# Nanobody mutations at the surface of an HMA domain-containing protein

Target, an HMA domain-containing protein from Alphaproteobacteria: MTLHEVASLTLPIGIVCVGCLRRVLRTAEQIGAAEGDHRTLEQAGVRCGRCRAQRFDVFCFDTERSVRAFMKSEPS

Starting nanobody (VHH): QVQLVESGGGLVQPGGSLRLSCAASGSVSSINILGWYRQAPGEQRESVASMLRNGGLYYADSVKGRFTISRDNAKNTVALQMNSLKPEDTAVYYCHALRWLKGKLSHYWGQGTQVTVSS

Modelled complex:
């Protein structure tokens, strides 16, 4: 998933850091997504604020309920 | 439900090699991440290497160039080739799976296998 694709979303994306399994939600604005930016988070130089890892698993949601369920999932 | 079966740990001299294997079974079609974590006494668990469903790879900086994660012929088995082992690699190594199914994340962990690199 690229920043271009994120820019079209109306709900936040879910992000799991592969290094520490930290789970966060980010809106397109919060992640700096822009139409025409075809980089992934990794290609854009995003680092985990906790462990500094540069690899992520990214989740899109159809509903606000799914967003809440993502954040309520059991911790690692 | 996902079950993780680990193998390959043991005692090795510095500079030696070990190969760890992890087989995932059960509801494995929804596994997003399959990989390895480790924990030494008194330290926090840390990622070692992981393989994402989309083929993406992750290695911790401390193991890059020495460790290689690879997929066995079975999609749901990963191996960790550990070369040039150092005493600081001594830890319990855990297989980990992250599953995304029906809007829910689930984490699964193996029981762990001891890797000891004696000086």

The site combined target strands bearing Leu21, Asp57 and Phe59, loops bearing Val18 and Arg55, and a helix bearing Phe70. The nanobody's CDR1 met the target's Asp57, CDR2 covered Val18 and Arg55, CDR3 lay across the phenylalanines, and the framework helped enclose Leu21. Residues are numbered sequentially along each chain, not by an antibody scheme.

All structures and binding outcomes here are predictions, with no experimental measurement behind them. Each mutant was made from, and compared with, the best design up to that point, called the baseline.

## I33H

Ile33 in CDR1 rested against the target's Asp57. With histidine there, computed binding went up, and the mutant became the baseline. His33 hydrogen-bonded to Asp57, probably suiting the carboxylate better than a hydrocarbon had. The binder's Asn32 traded its own bond to Asp57 for contact with the target's Phe59, and CDR3's Leu98 settled against the target's Val16 and Asp57.

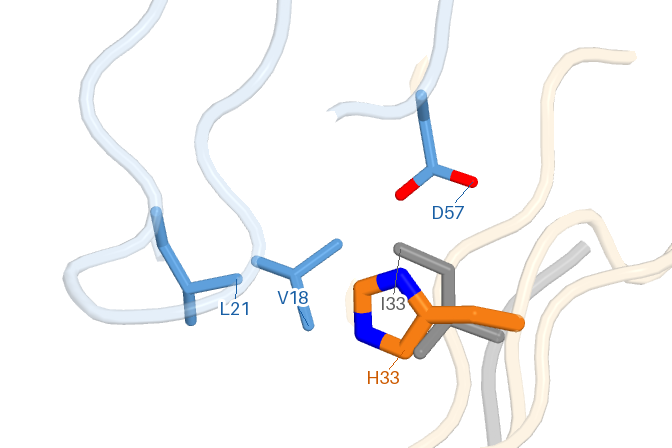
I33H near target Val18, Leu21 and Asp57, with the old side chain gray, the new one orange and target residues blue. Throughout, dashed lines are the polar contacts of just the one model drawn; the discussion ignores those that don't recur across predictions.

## L98N

The binder's Leu98, now touching the target's Val16 and Asp57, was changed to asparagine. The predicted loss was large, and the complex could not be modelled reliably. A polar amide was presumably a poor substitute for leucine beside the valine.

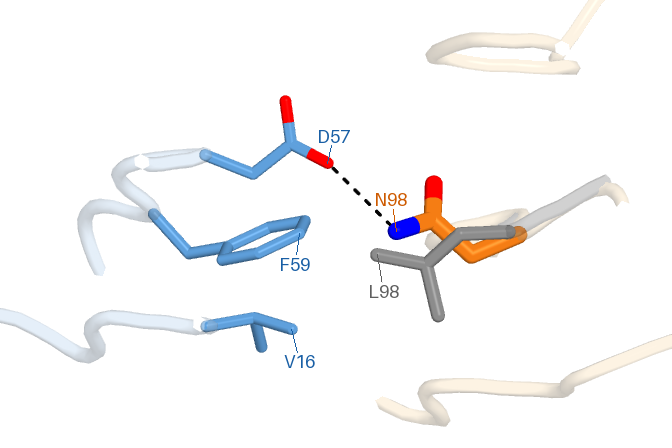
L98N with target Val16, Asp57 and Phe59.

## H96I/G103L

In CDR3, His96 contacted the target's Leu21, while Gly103 only grazed its Ala69 and Ser73. Replacing them with isoleucine and leucine was computed to be strongly unfavorable. Ile96 kept Leu21 and Leu103 reached the target's Arg65 and Ser66, but the binder's Tyr58 and His107 lost the target's Ala53 and Ser76, respectively. Neither mutation could be blamed individually.

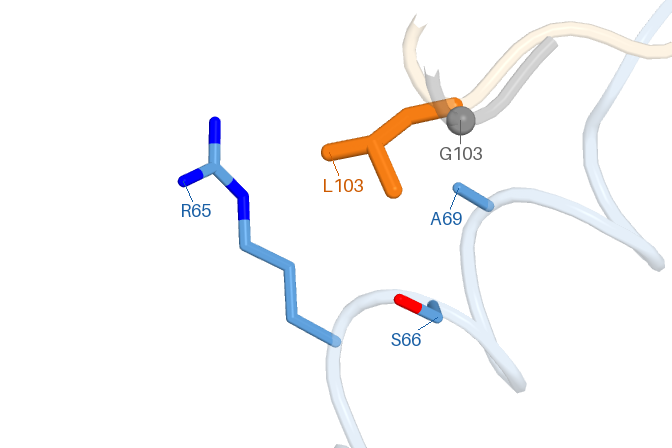
G103L with target Arg65, Ser66 and Ala69.

## Y58I

Tyr58 in CDR2, which spanned the target's Val18, Gly19, Ala53 and Arg55, became isoleucine. Predicted binding was much weaker. Ile58 retained only Val18 and Arg55, and the binder's Leu57 lost its backbone hydrogen bond to Arg55. The broad ring seemed to bridge these target loops as a shorter, branched side chain could not.

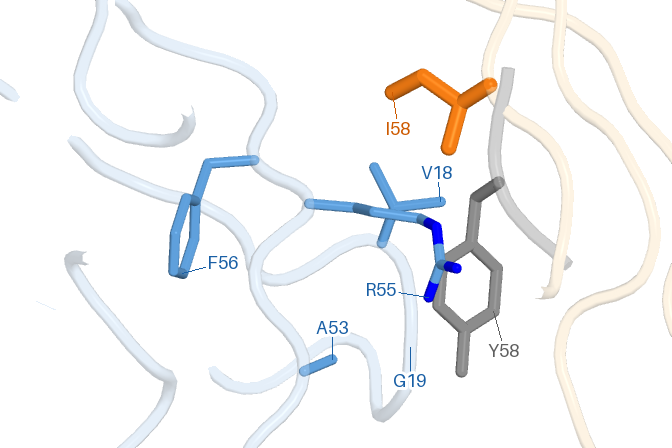
Y58I with target Val18, Gly19, Ala53 and Arg55.

## Y58R

Arginine was next placed at the binder's Tyr58, over the same target loops. This was a far poorer predicted binder, with no dependable binding arrangement. Losing the ring again was a plausible cause, perhaps worsened by a positive charge near the target's Arg55.

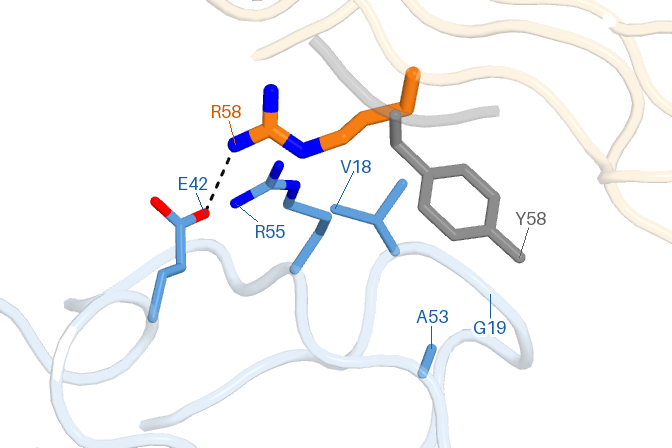
Y58R with target Val18, Gly19, Ala53 and Arg55.

## H107I

CDR3's His107, lying against the target's Leu21 and Ser76, was mutated to isoleucine. Computed binding went down sharply. Ile107 touched Leu21 and Pro75 and formed a backbone hydrogen bond with Ser76. However, the binder's His96 left Leu21, its Leu52 left the target's Arg55, and its Tyr37 switched hydrogen-bond partners from the target's Val18 backbone to Gly19. This suggested a shift of the whole interface that the local gains did not repay.

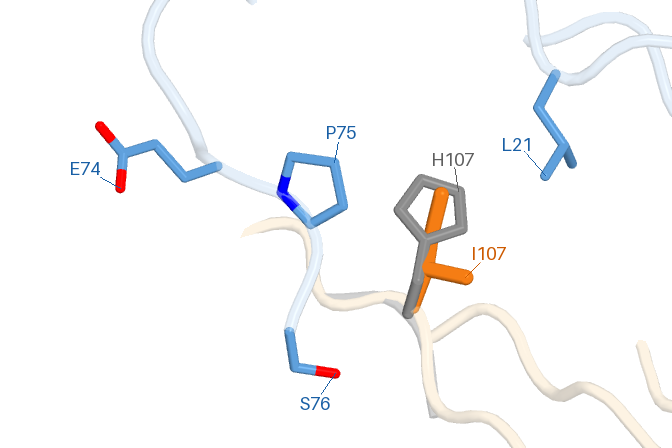
H107I with target Leu21, Pro75 and Ser76.

## S50W

Ser50 in CDR2 made only glancing contact with the target's Val18. Tryptophan there produced a large predicted loss and left the binder without a credible placement on the target. The indole was probably too bulky for the space beside the valine.

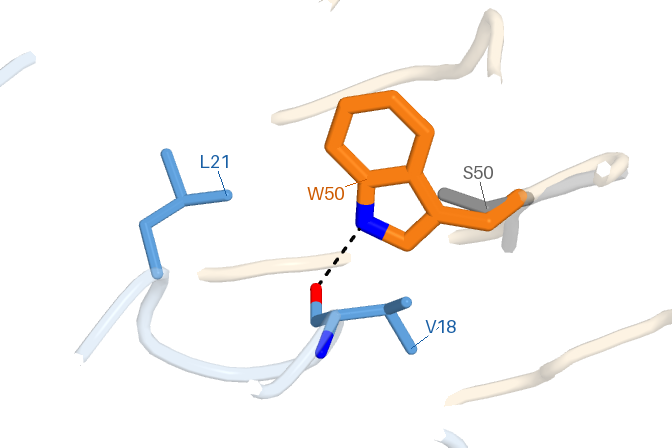
S50W with target Val18 and Leu21.

## L98G

Glycine replaced the binder's Leu98, removing the side chain that met the target's Val16 and Asp57. The change was computed to be highly unfavorable. Gly98 made no lasting contact, and although the binder's Arg53 formed a salt bridge with Asp57, its Asn32 and Tyr58 both lost contacts. As with asparagine, the likely problem was the missing nonpolar cover for Val16.

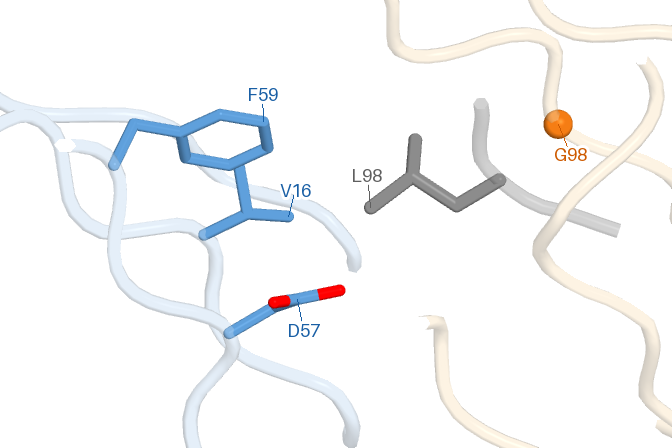
L98G with target Val16, Asp57 and Phe59.

## G103W

The binder's Gly103, at the fringe of the target's Ala69 and Ser73, became tryptophan. Predicted binding was stronger, and this mutant became the baseline. Trp103 lay along the target's helical residues Arg65, Ser66 and Ala69, apparently engaging a surface that glycine could scarcely reach. Leucine had also reached this helix, but its pairing with H96I prevented a direct comparison.

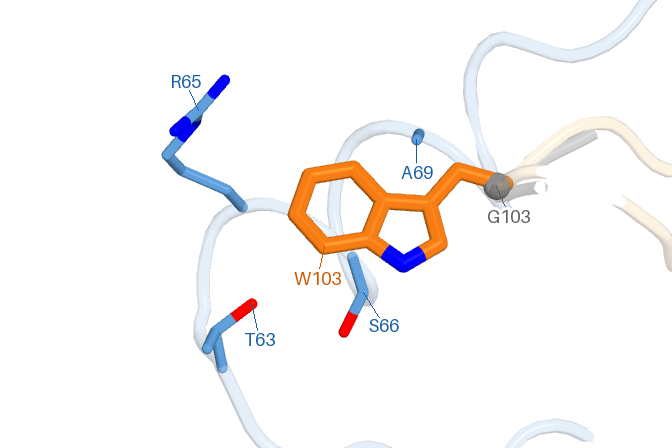
G103W with target Thr63, Arg65, Ser66 and Ala69.

## R99E

Arg99 in CDR3 had no persistent partner on the target. Reversing its charge with glutamate left computed binding essentially level, and the mutation was not kept. Glu99 also stayed clear of the target, which probably explained the indifference, although the binder's Trp100 lost a contact with the target's Ala69.

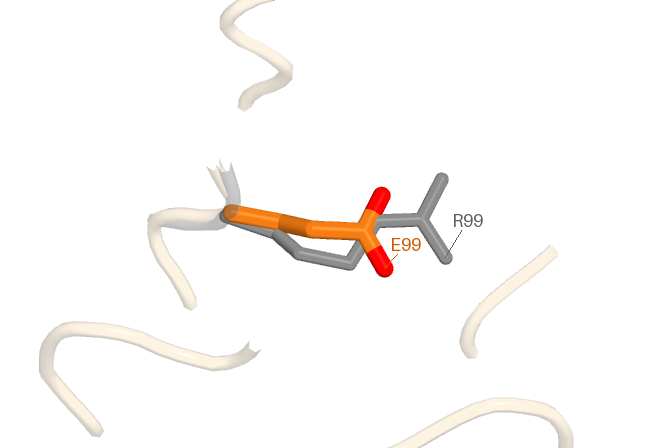
R99E, with no target residue close enough to be drawn.

## N32Q/S50I

The binder's Asn32, against the target's Phe59, became glutamine, and its Ser50, just brushing the target's Val18, became isoleucine. Together they gave a predicted gain and were carried forward. Gln32 kept Phe59, while Ile50 made firm contact with Val18. A medium-sized hydrophobic residue plausibly fitted where tryptophan had not, but the gain could not be assigned to either mutation alone.

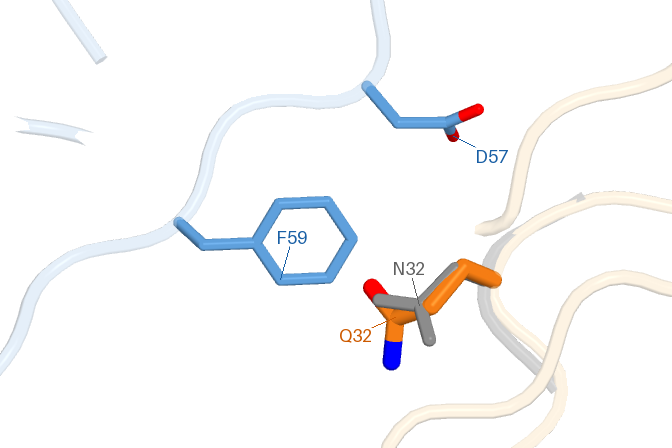
N32Q with target Asp57 and Phe59.

## N54D

Asn54 in CDR2 lay at the edge of the target's Arg55. With aspartate in its place, predicted binding hardly moved, and the baseline stood. Asp54 did form a salt bridge with Arg55, but such pairs at an interface rim often barely repay the cost of shedding water, as may have happened here.

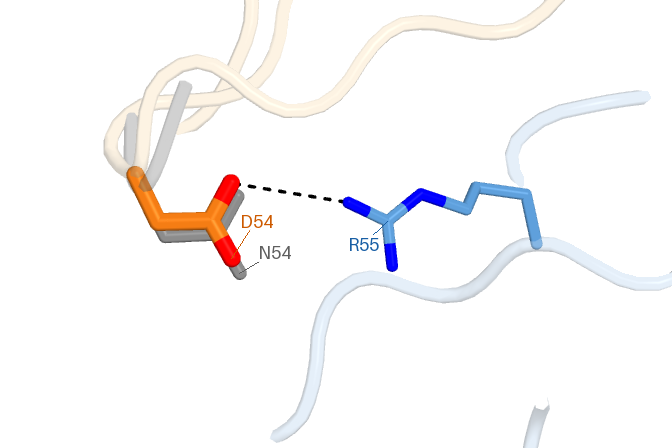
N54D with target Arg55.

## H33W/W100I

The binder's His33 hydrogen-bonded to the target's Asp57, and its Trp100 contacted the target's Phe59, Phe61 and Phe70. Changing them to tryptophan and isoleucine, respectively, made a much poorer predicted binder. Trp33 spread over the target's Val16, Val18, Leu21 and Asp57 but lacked the hydrogen bond, which passed to the binder's Gln32. Ile100 kept only Phe59, and the binder's Leu52 and Leu98 lost their valine partners. Crowding at position 33, lost aromatic contact at 100, or both may have been responsible.

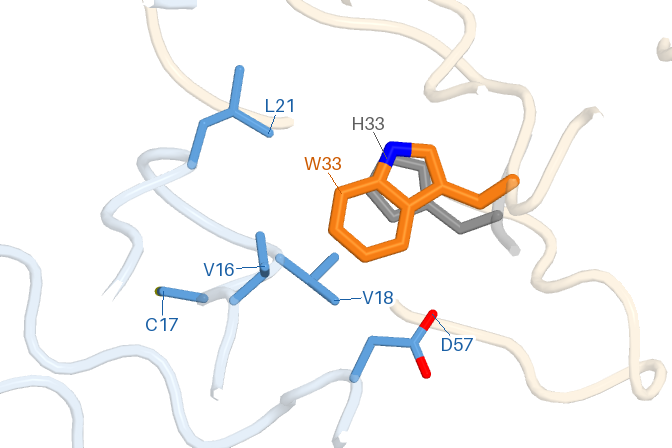
H33W with target Val16, Val18, Leu21 and Asp57.

## W103N

The binder's Trp103, along the target's Arg65, Ser66 and Ala69, was exchanged for asparagine. The change was computed to be roughly neutral and was not adopted. Asn103 gave up Arg65 but still touched Ser66 and Ala69, and hydrogen-bonded to Ser66. This partly polar patch apparently accepted either a broad ring or a small hydrogen-bonding side chain.

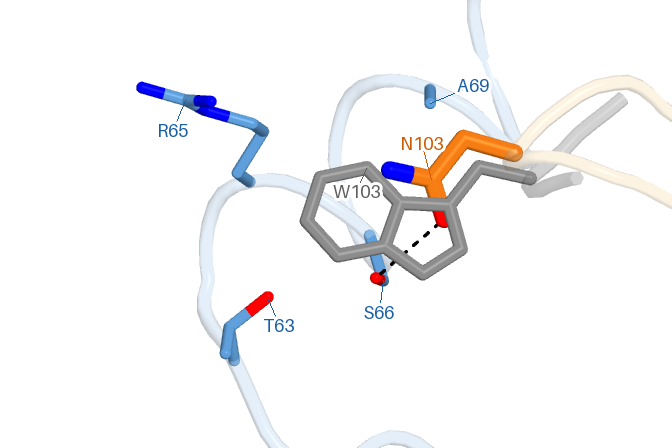
W103N with target Thr63, Arg65, Ser66 and Ala69.

## L52P/L98F

Proline replaced CDR2's Leu52, which touched the target's Val18, Arg55 and Asp57, and phenylalanine replaced CDR3's Leu98, next to Val16 and Asp57. Computed binding fell steeply. Pro52 lost Asp57, while Phe98 extended to the target's Leu21 and Phe59. The binder's His107 lost Leu21 and its Leu105 lost the target's Phe70. The larger ring may have displaced its neighbors, or proline may have strained CDR2; the two effects were not separable.

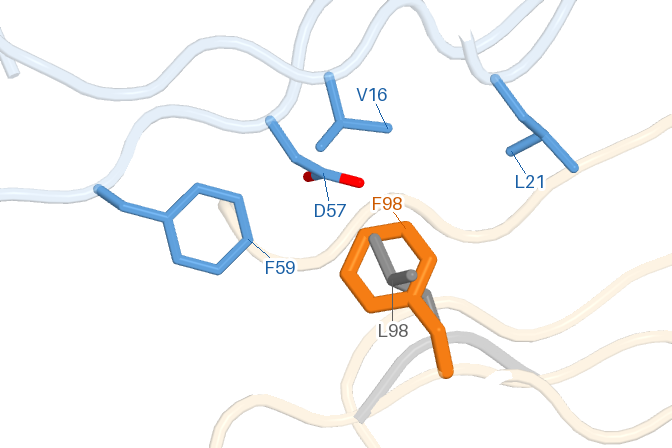
L98F with target Val16, Leu21, Asp57 and Phe59.

## Q32Y

Gln32 in CDR1, beside the target's Phe59, was mutated to tyrosine. A large predicted loss followed. Tyr32 touched both Phe59 and Asp57, while the binder's Trp103 lost the target's Ala69. These modest changes did not explain the size of the loss, though the site may suit an amide better than a bulky ring.

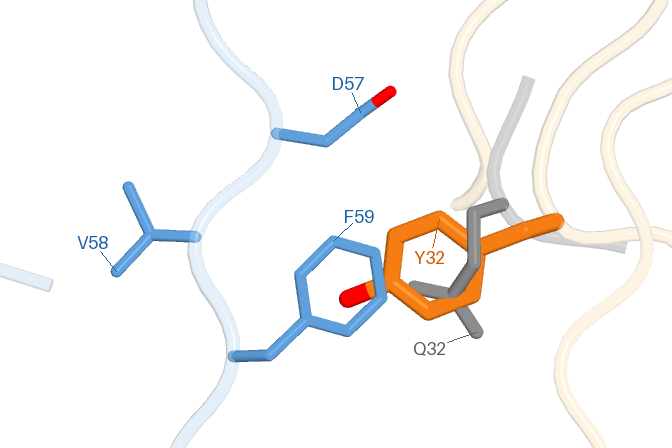
Q32Y with target Asp57, Val58 and Phe59.

## L98R

Arginine was substituted for the binder's Leu98, between the target's Val16 and Asp57. Predicted binding was far weaker, and no trustworthy model of the complex emerged. Although arginine can pair with aspartate, this position seemed to need a compact nonpolar side chain against the valine.

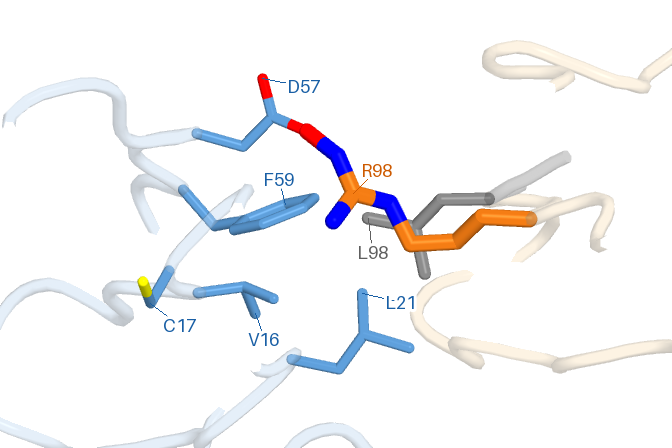
L98R with target Val16, Leu21, Asp57 and Phe59.

## G56P/L98G

CDR2's Gly56, which skimmed the target's Arg55, became proline, and CDR3's Leu98, against the target's Val16 and Asp57, became glycine. The pair was computed to be very unfavorable. Neither new residue held a stable contact, and the binder's Trp103 moved from the target's Arg65 toward Phe61 and Asp62. L98G alone had caused a large predicted loss in an earlier baseline, so it may have sufficed here, leaving proline's effect unknown.

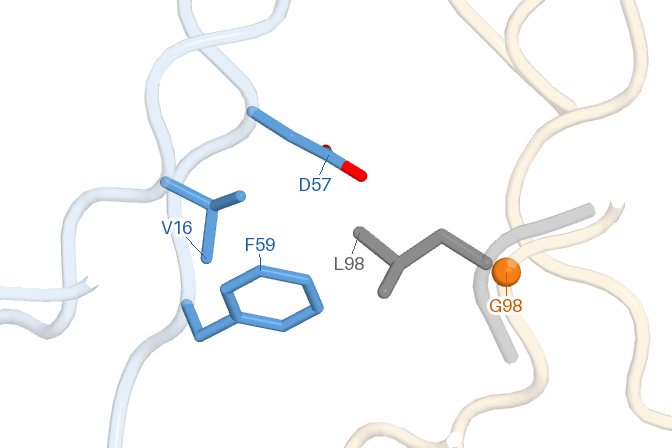
L98G, from the double mutant, with target Val16, Asp57 and Phe59.

## G56Y

The binder's Gly56, marginally in contact with the target's Arg55, was changed to tyrosine. Computed binding stayed about where it was, and the baseline was retained. Tyr56 lay against Arg55, but as with Asp54, extra contact with this probably exposed arginine seemed to add little.

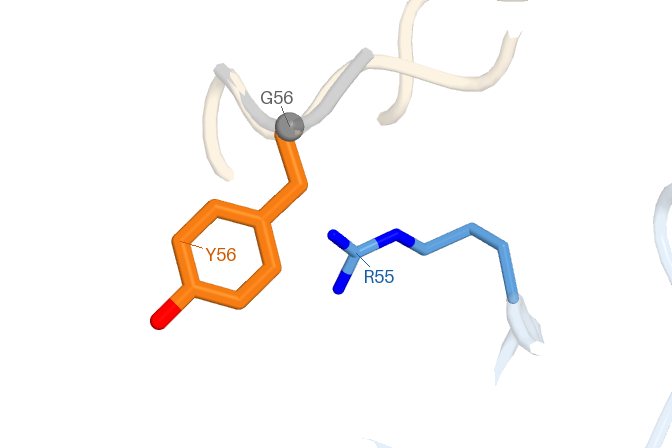
G56Y with target Arg55.

## The final design

The best design carried N32Q/I33H/S50I/G103W. It was a far better predicted binder than the starting nanobody, and its interface was modelled with confidence.

Final sequence: QVQLVESGGGLVQPGGSLRLSCAASGSVSSIQHLGWYRQAPGEQRESVAIMLRNGGLYYADSVKGRFTISRDNAKNTVALQMNSLKPEDTAVYYCHALRWLKWKLSHYWGQGTQVTVSS

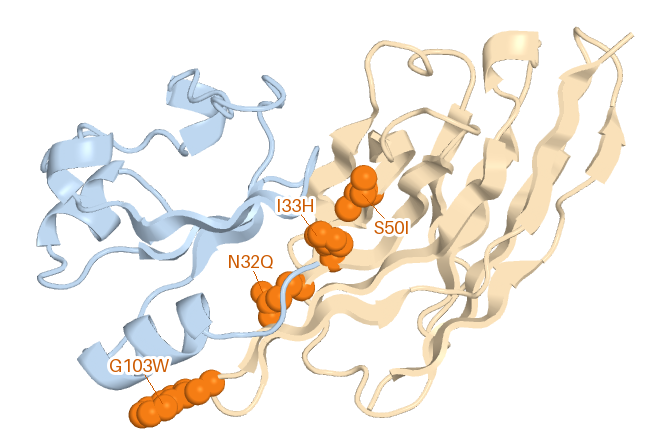
The final complex, with the target pale blue, the binder pale orange and the side chains that differ from the start as orange spheres.

## What the predictions favor for this target

The predictions favored close-fitting nonpolar cover for the target's Val16 and Val18, with a hydrogen-bond partner for the neighboring Asp57. On the binder, that meant leucine at 98, histidine at 33, and Leu52 and Ile50 against Val18, although Ile50 was only tested together with Gln32. Tyrosine was preferred at 58, bridging the target's Val18, Ala53 and Arg55 loops, and histidine at 107, between its Leu21 and Ser76. At 103, tryptophan and asparagine served about equally against the helix around the target's Ser66.

The binder's Trp100 and Leu105 covered the target's phenylalanines, and its Tyr37, His96 and Trp109 surrounded Leu21. These belonged to the final modelled interface, but none was mutated on its own.

The predictions argued against glycine, polar or charged residues at binder position 98, loss of the ring at 58, isoleucine at 107, and large aromatics at 32 or 50. Reversing the charge at 99 or adding contacts to the target's Arg55 from 54 or 56 brought no computed benefit. A new contact did not by itself mean a predicted gain, particularly when established contacts were lost elsewhere.